# An antibody Fv against an actinomycete SH3-like domain

Our target is a protein from Actinomycetes, annotated as a histone acetyltransferase Rv0428c-like SH3 domain-containing protein, and we may be looking at just one domain of it.

Target sequence: MNQALARLAGLPLGTRVVVRYRIPGGSTDALGELAARDALSCTVATRTGEVVVALADVQLAKEVPPPPPRRDRRII

The binder is an antibody Fv, with each chain numbered sequentially rather than by an antibody convention.

Starting design: VH: QVQLQQSGDDLVKPGASVKLSCKASGYTSTNPYIDWIKQRPGQGLEWIGRIKLSNGKTYYNEIFKGKATLTVDISSSTAYIQLSSLSSEDSAVYFCAREGDHGYGMPYWGQGTSVTVSS VL: DIQMTQSPASLSASVGETVTITCRTSGDVRNDVAWYQQKQGKSPQLLVYNAIIEGDGVPSRFSGSGSVTQYTLKISSLQPEDFGNYYCQHLDSLPFTFGGGTKVEIK

A model of the two together, with the target as the first chain:
């Protein structure tokens, strides 16, 4: 288990995280709350919806401080 | 390997219209917006607006309403910007950019298209 | 509309120095700030998003910080390839305006 996987396993659900993971032809990020995890995957609740990331594809994961309190969500 | 391929540079006359294209290809895990950004020679970046590739939903910077019209060909994943009633102020490089897969920043940019409006 | 006031407009520094570029916003943008580098004749390249998250492949000498209405890009140990223009942008609410830019010159 690499350091990113160990970190994901130790964080409480609801923690804000960034997860960088492999995709065909490169990498991309999911930023949001850690909504779920199991032996093979984690789920990040991003601004555009939930993203299921295979743990085998994870390259980087870390906790990100929550944003300051605000009035509304960003319109996408 | 996300790529944005923009159409070639144009030299156009005042009062005419021009339509520029931006073809998106490569992996996506979401249904992204394509954003358009103007840069006049030696000047900064101006956000024009954005269009959703899957359904053509548009949002415009108010200062570009009436000047720019964004459209999309959904089947080819190609976004377009049409610039109308061209004047010298419209001479610029026009970039398209794609947001990150989950809506954060703009990590993907086209090469830019230079529009020159001759007198 | 939220205005992005970027400073300084230009700076000159030696290789190896650390420089700081600041972007002040006219309203709270909830850390939804991106930073870009643009070299002459090229497209902008993402350095940082969400105020603090470095893009993939971005050298670690680039770091972002800030909150609410003041955001900062720090470039530690400047390299010759770091000269060019830098822009902030907020993506909190429409329109997604850019700062006016900072020209960084080396030497």
């Amino acid at each position: 288990m690499n350091q990113a996987l160990a970190r994901l396993a130790g964080l409480p659900l609801g923690t804000r995280v960034v997860v960088r993971y492999r995709i065909p032809g490169g990498s991309t990020d999911a930023l949001g709350e850690l909504a779920a995890r199991d032996a093979l995957s984690c789920t990040v609740a991003t601004r555009t919806g939930e993203v299921v990331v295979a743990l085998a594809d994870v390259q980087l994961a870390k906790e990100v401080p929550p944003p300051p309190p605000r009035r509304d969500r960003r319109i996408i | 390997q996300v790529q944005l391929q923009q159409s070639g540079d144009d030299l156009v006359k005042p009062g005419a219209s021009v339509k520029l294209s931006c073809k998106a290809s490569g992996y996506t895990s979401t249904n992204p917006y394509i954003d358009w950004i103007k840069q006049r020679p030696g000047q900064g970046l101006e956000w024009i607006g954005r269009i959703k590739l899957s359904n053509g939903k548009t949002y415009y910077n108010e200062i570009f309403k009436g000047k720019a019209t964004l459209t999309v060909d959904i089947s080819s994943s190609t976004a377009y910007i049409q610039l109308s009633s061209l004047s010298s102020e419209d001479s610029a490089v026009y970039f398209c950019a794609r947001e990150g897969d989950h809506g954060y920043g703009m990590p993907y940019w086209g090469q830019g298209t230079s529009v020159t409006v001759s007198s | 509309d939220i205005q992005m006031t970027q400073s300084p407009a230009s700076l000159s520094a030696s290789v190896g120095e650390t420089v700081t570029i600041t972007c002040r916003t006219s309203g709270d943008v909830r850390n939804d700030v991106a930073w870009y580098q643009q070299k002459q004749g090229k497209s902008p390249q993402l350095l940082v998003y969400n105020a603090i998250i470095e893009g993939d492949g971005v050298p670690s000498r680039f770091s972002g910080s800030g909150s609410v209405t003041q955001y900062t890009l720090k470039i530690s140990s400047l390299q010759p390839e770091d000269f060019g223009n830098y822009y902030c942008q907020h993506l909190d609410s429409l329109p997604f305006t850019f700062g006016g830019g900072t020209k960084v010159e080396i030497k």

The site spans strands and loops of the target. The strands offer charged Arg20 and Asp29, polar Ser27 and Thr28, and hydrophobic Val18 and Leu31. One loop presents Thr46, Arg47 and Thr48, and a proline-rich stretch runs from Val64 to Arg70. Every structure and every effect on binding here comes from a predictive model, not from a laboratory experiment.

Each variant is built on the running best, which at first is the starting design.

## CDR-L2, CDR-H3 and the target's strands

We begin with heavy-chain Pro107Lys and light-chain Asp56Phe, a pair that is computed to be unfavorable. In CDR-L2, the aspartate forms a salt bridge with target Arg20. Phenylalanine gives that up and lies across target Arg20, Ser27, Thr28 and Asp29. In CDR-H3, the lysine reaches the backbone of target Ser27, where proline has no lasting contact.

Nearby, though, heavy-chain Gly103 and Tyr104 lose their hydrogen bonds to target Arg47, and the tyrosine also loses its bond to target Leu31. Those losses may outweigh the gains, and we keep the starting design.

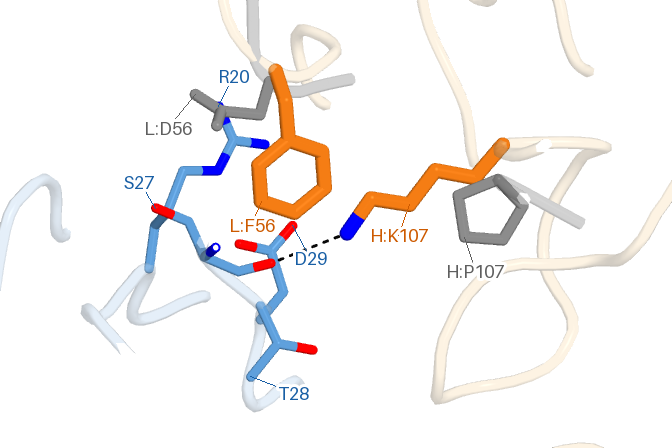
Light-chain Asp56Phe and heavy-chain Pro107Lys, with old side chains gray, new ones orange, and target Arg20, Ser27, Thr28 and Asp29 blue. The close-ups each come from a single predicted structure, whose polar contacts are dashed; the text follows the consensus of the predictions, so the two can differ.

Next, heavy-chain Arg50Tyr and Tyr108Asn join light-chain Asp28Trp and Asn50Lys, and the variant scores far below the running best. The model cannot place it reliably, so we have only the old contacts to read. Of these residues, only light-chain Asn50 in CDR-L2 is well engaged, resting on target Leu31. A lysine there would bring charge to a hydrophobic patch near target Arg16, a plausible cost that we cannot separate from the other mutations.

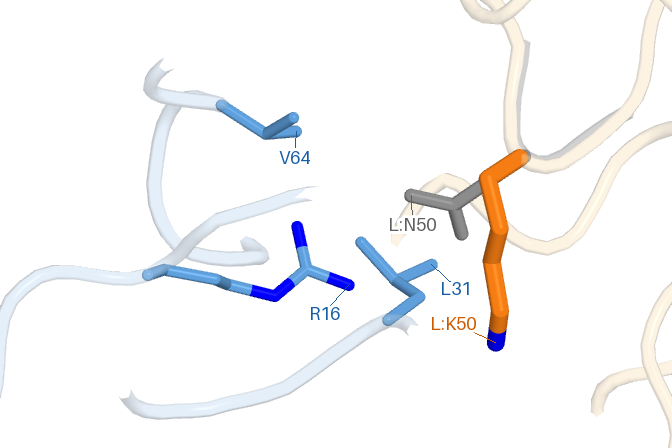
Light-chain Asn50Lys with target Arg16, Leu31 and Val64.

Within CDR-H3, heavy-chain Asp101Ser with Gly103Glu underperforms in silico. The aspartate hydrogen-bonds to target Thr28 and packs against it, whereas the shorter serine only grazes it. The glycine's backbone bond to target Arg47 also goes, and glutamate finds no lasting partner. The loop seems to give up contacts for nothing in return.

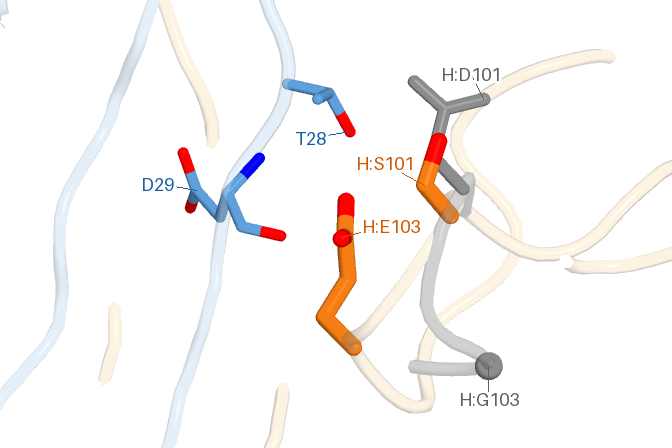
Heavy-chain Asp101Ser and Gly103Glu near target Thr28 and Asp29, with the old binder laid onto the new pose.

Light-chain Glu54Pro with Phe96Trp is inferior by the score. In CDR-L2, the proline keeps the backbone hydrogen bond to target Arg20, and in CDR-L3 neither aromatic ring steadily touches the target. The contacts do not explain this result.

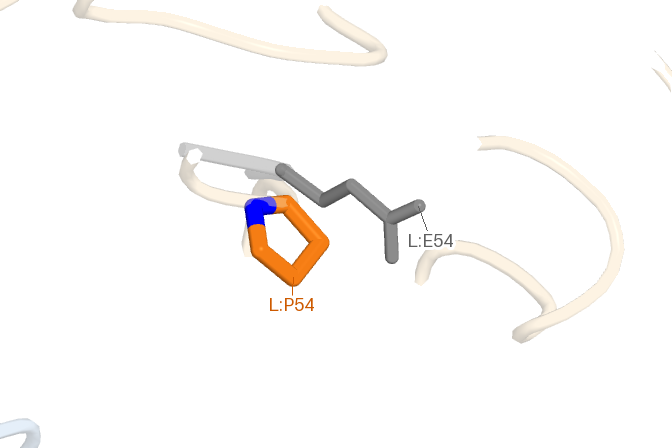
Light-chain Glu54Pro, with no target residue close enough to draw.

## CDR-H1, CDR-L1 and the target's loops

Now take heavy-chain Tyr27Leu and Tyr59Phe with light-chain Asp32Asn and Gly55Thr. Together they are predicted to destabilize the complex greatly, and no dependable pose emerges. In the running best, heavy-chain Tyr27 of CDR-H1 lies against target Ile23 and Pro24, while light-chain Asp32 of CDR-L1 forms a salt bridge with target Arg47. The other positions make little or no contact, so the missing ring and the missing charge are the likelier causes.

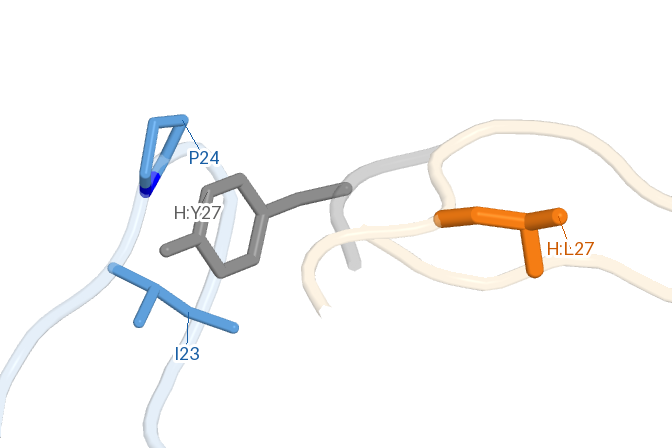
Heavy-chain Tyr27Leu beside target Ile23 and Pro24, with the variant laid onto the earlier design's pose.

Light-chain Arg30Trp with Asn50Met is computed to be strongly unfavorable. The arginine, in CDR-L1, packs against target Arg70 despite their like charges, and the asparagine sits on target Leu31. On paper, removing a repulsion and offering methionine to a leucine both look attractive. Yet the model finds no convincing arrangement, perhaps because one or both replacements are too bulky.

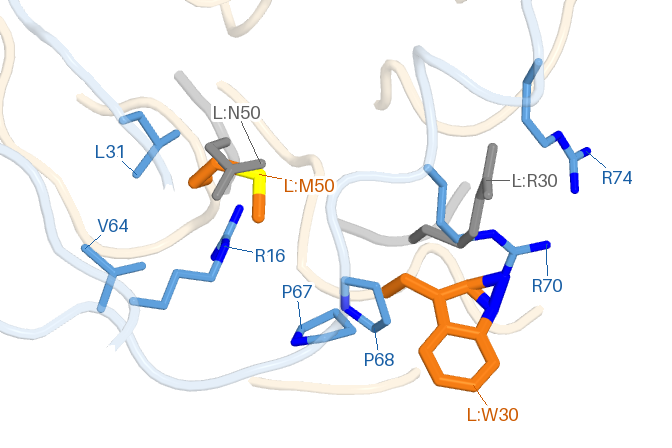
Light-chain Arg30Trp and Asn50Met among target residues including Arg16, Leu31, Pro68 and Arg70.

Heavy-chain Tyr27Met paired with light-chain Asp32Asn scores far below the running best. Methionine fails to keep the tyrosine's packing on target Ile23 and Pro24. Asparagine, shaped like aspartate but neutral, loses hold of target Arg47. The effects reach CDR-H3, where heavy-chain His102 and Tyr104 lose hydrogen bonds to target Tyr21 and Arg47, respectively. Both variants carrying light-chain Asp32Asn fare very poorly, which suggests that the salt bridge matters, but both also replace heavy-chain Tyr27.

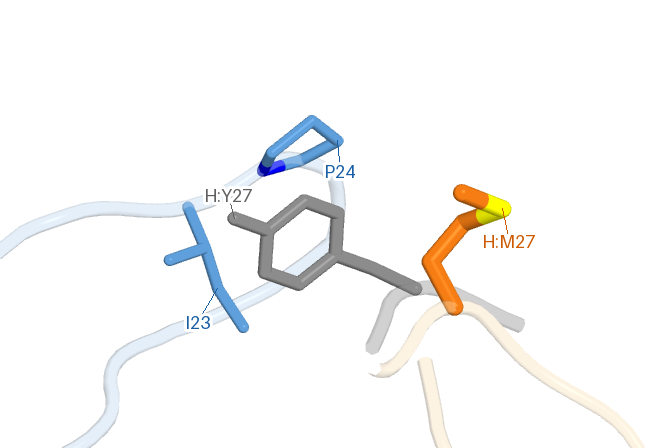
Heavy-chain Tyr27Met with target Ile23 and Pro24.

## The target strand from Ser27 to Leu31

Heavy-chain Pro32Leu with light-chain Asp56Phe outperforms the running best in silico. The phenylalanine again exchanges a salt bridge for broad packing over target Arg20, Ser27, Thr28 and Asp29, and a flat ring is well suited to lying against arginine. Heavy-chain Tyr104 again loses its bonds to target Leu31 and Arg47, but now finds new ones to target Thr28 and the backbone of Asp29.

Neither proline nor leucine at the CDR-H1 position steadily contacts the target, so any contribution there is probably indirect. The credit belongs to the pair, and both mutations carry forward in the new running best.

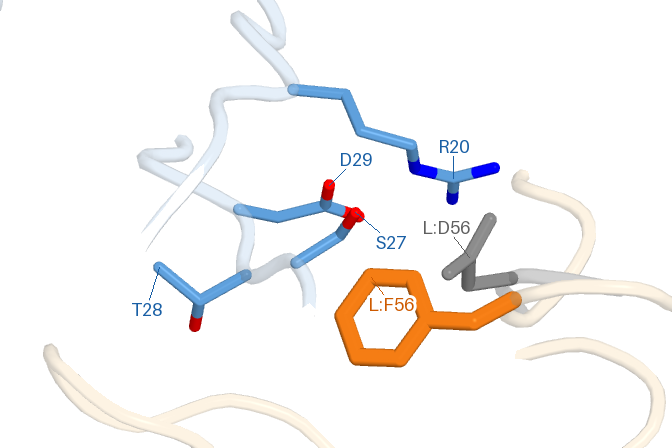
Light-chain Asp56Phe with target Arg20, Ser27, Thr28 and Asp29.

On that background, heavy-chain Tyr59Phe, Asp101Ser, His102Tyr and Tyr104Arg give a variant that is far inferior by the score. Its placement is uncertain, but consider what is replaced. Heavy-chain His102 hydrogen-bonds to target Tyr21 and nestles among target Ala30, Thr46 and Val51. Heavy-chain Asp101 and Tyr104 bond to target Thr28, and heavy-chain Tyr59 in CDR-H2 now touches target Ile76. A larger ring may not fit the histidine's niche, though changing so much of CDR-H3 at once obscures the cause.

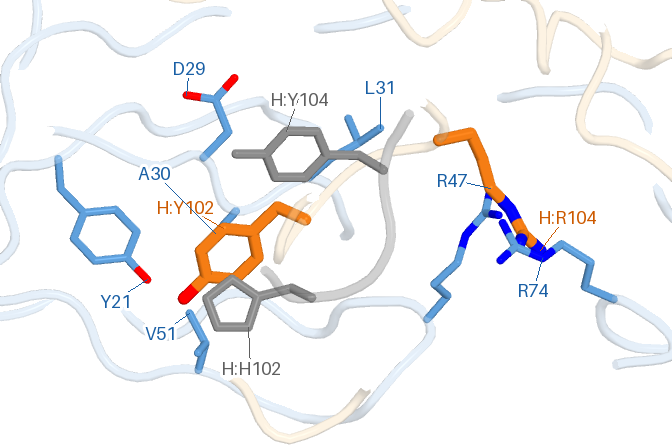
Heavy-chain His102Tyr and Tyr104Arg laid onto the earlier design's pose, near target Tyr21, Asp29, Ala30, Arg47 and Val51.

Heavy-chain Gly103Phe and Pro107Lys, together with light-chain Asp92Ser and Phe96Trp, are predicted to stabilize the complex. The new phenylalanine keeps the backbone bond to target Arg47 and adds packing on target Asp29 and Leu31, which the earlier glutamate does not achieve. The lysine bonds to the backbone of target Ser27. Around them CDR-H3 rearranges: heavy-chain Glu99 gains a salt bridge with target Arg47, and heavy-chain His102 switches its hydrogen bond from target Tyr21 to Thr48.

CDR-L3, meanwhile, loosens. Serine gives up the aspartate's salt bridge and backbone bond to target Arg70, and tryptophan loses the old ring's contact with target Ile76. The lysine and tryptophan each appear in an earlier losing variant, so a group's result need not hold for each member. All four mutations join the running best.

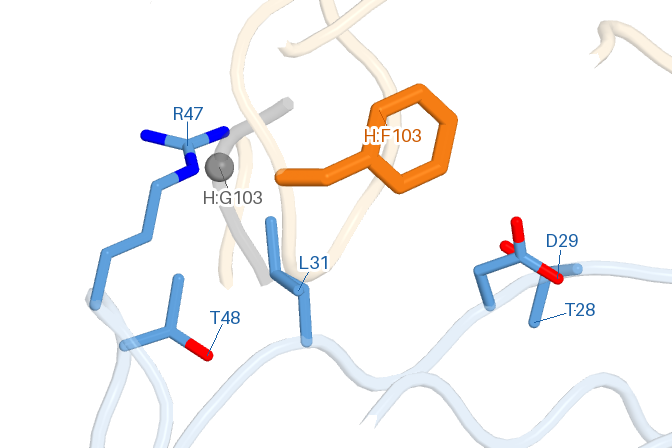
Heavy-chain Gly103Phe with target Thr28, Asp29, Leu31, Arg47 and Thr48.

## The light chain and the proline-rich stretch

Heavy-chain Thr30Pro with light-chain Ile52Gln scores about level with the running best. In CDR-H1, the threonine only brushes target Thr48, so proline has little to lose. In CDR-L2, isoleucine's packing on target Pro65 fades to glutamine's glancing contact with target Val64 and Pro65. Elsewhere, heavy-chain His102 gains a backbone bond with target Leu31, while heavy-chain Gln1 loses its bond with target Pro24. These shifts may cancel, and the variant is set aside.

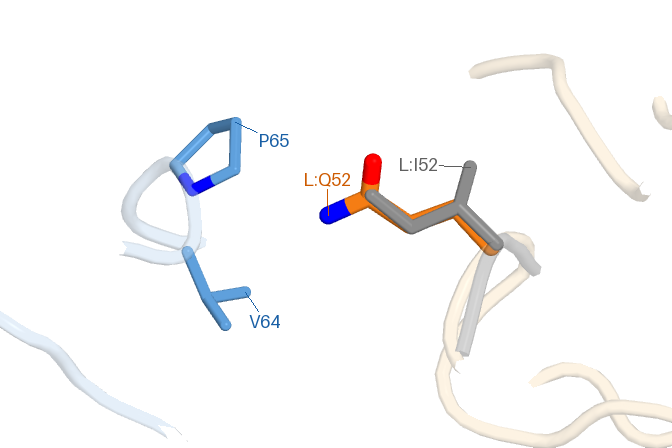
Light-chain Ile52Gln beside target Val64 and Pro65.

Still in CDR-L2, light-chain Asn50Ser with Gly55Val underperforms by a wide margin in silico. Serine hardly reaches target Leu31, on which asparagine packs, and valine loses the glycine's backbone bond to target Arg20. Glycine allows backbone shapes that branched residues resist, which may matter here. Every variant that alters either position fares far worse, although none alters it alone.

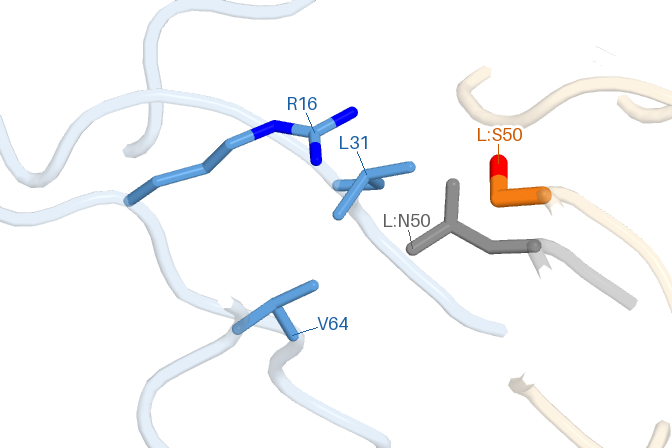
Light-chain Asn50Ser with target Arg16, Leu31 and Val64.

Heavy-chain Arg50Trp with light-chain Arg30Ile is computed to be highly unfavorable. The tryptophan gives an idle CDR-H2 position a contact with target Arg74. The isoleucine touches target Pro68, but its side chain cannot reproduce the arginine's hydrogen bond to that backbone, and the packing on target Arg70 goes too. Other heavy-chain residues gain salt bridges to target Arg74 while contacts with target Ile23 through Gly25 disappear, suggesting a shifted pose. New salt bridges and less repulsion evidently do not guarantee a better prediction.

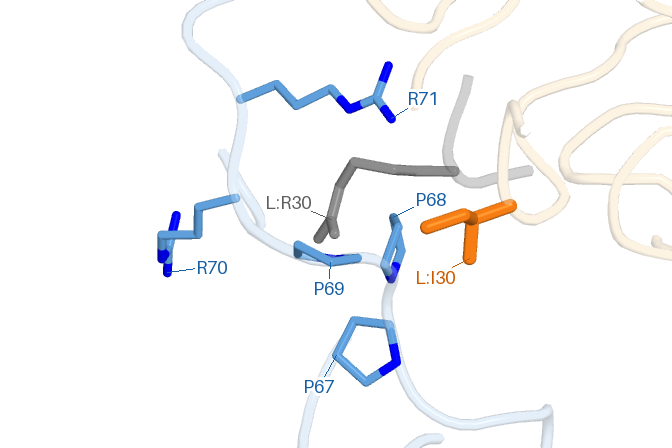
Light-chain Arg30Ile along target Pro67 through Arg71.

## Around target Arg47 and Asp29

Heavy-chain Glu99Gln with light-chain Ile52Gln scores above the running best. This is surprising, because the CDR-H3 glutamate packs on target Arg47 and forms a salt bridge with it, and glutamine does neither. Heavy-chain Gly100 and Phe103 also lose their backbone bonds to that arginine. In exchange, heavy-chain Asp101 bonds through its backbone to target Thr48, while heavy-chain His102 packs on target Ala30 and pairs backbone to backbone with target Leu31.

The light-chain glutamine again only skims target Val64 and Pro65. Its earlier appearance in a neutral pair hints that the gain comes from the heavy-chain mutation letting CDR-H3 resettle, but does not prove it. Both mutations carry forward.

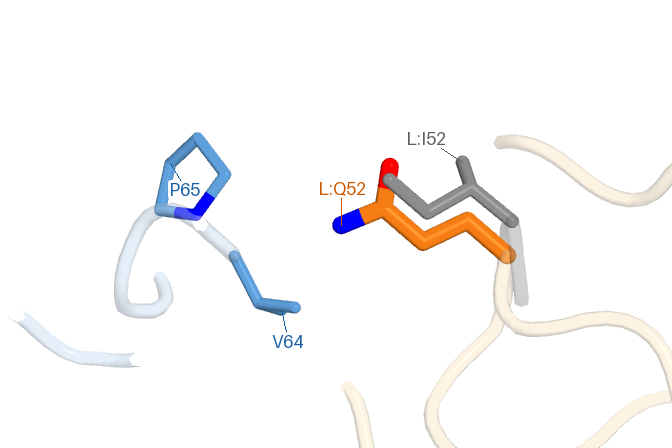
Light-chain Ile52Gln with target Val64 and Pro65.

Heavy-chain Tyr104Arg and Tyr108Phe, combined with light-chain Tyr49Gly and Phe56Tyr, are predicted to destabilize the complex severely, leaving no trustworthy pose. Light-chain Tyr49, a framework residue, packs on target Asp29 and hydrogen-bonds to it, and glycine removes that side chain entirely. Heavy-chain Tyr104 now rests on target Arg47, so arginine would put like charges together. The other mutations only remove or add a hydroxyl and seem milder, though we cannot clear them.

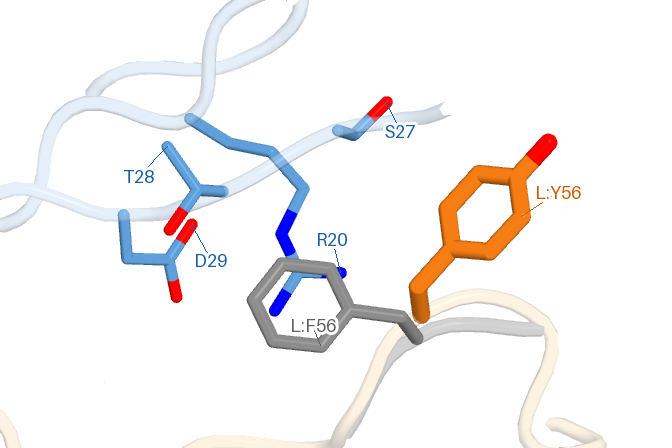
Light-chain Phe56Tyr laid onto the earlier design's pose, with target Arg20, Ser27, Thr28 and Asp29.

## The whole interface

The overall best design carries heavy-chain Pro32Leu, Glu99Gln, Gly103Phe and Pro107Lys, with light-chain Ile52Gln, Asp56Phe, Asp92Ser and Phe96Trp. It scores far above the start, and its interface is predicted with confidence.

Final design: VH: QVQLQQSGDDLVKPGASVKLSCKASGYTSTNLYIDWIKQRPGQGLEWIGRIKLSNGKTYYNEIFKGKATLTVDISSSTAYIQLSSLSSEDSAVYFCARQGDHFYGMKYWGQGTSVTVSS VL: DIQMTQSPASLSASVGETVTITCRTSGDVRNDVAWYQQKQGKSPQLLVYNAQIEGFGVPSRFSGSGSVTQYTLKISSLQPEDFGNYYCQHLSSLPWTFGGGTKVEIK

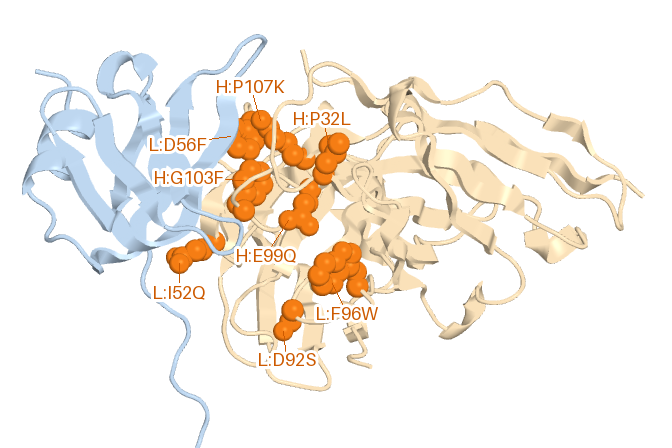
The whole final complex, with the target pale blue, the binder pale orange, and side chains that differ from the start as orange spheres.

So what does this target want? In the heavy chain, the predictions favor a CDR-H3 fitted between the target's strand and its Arg47 loop. That means histidine at 102 against target Ala30, Thr46 and Val51, aromatic rings at 103 and 104 against target Asp29 and Arg47, and lysine at 107 reaching the backbone of target Ser27.

In the light chain, they favor aspartate at 32 opposite target Arg47, tyrosine at 49 on target Asp29, and phenylalanine at 56 across target Arg20 and the neighboring strand. Light-chain Asn50 and Ile53 cover target Leu31, the backbone of light-chain Glu54 and Gly55 holds target Arg20, and light-chain Arg30 bonds to the proline-rich stretch despite the like charge nearby.

The predictions disfavor variants that neutralize light-chain Asp32, resize light-chain Asn50, put a branched residue at light-chain Gly55, make light-chain Arg30 hydrophobic, or strip the ring from heavy-chain Tyr27 or Tyr104. Because the mutations come in groups, each of these preferences is an inference. Taken together, they favor aromatic packing and backbone hydrogen bonds, with each salt bridge judged in its own setting.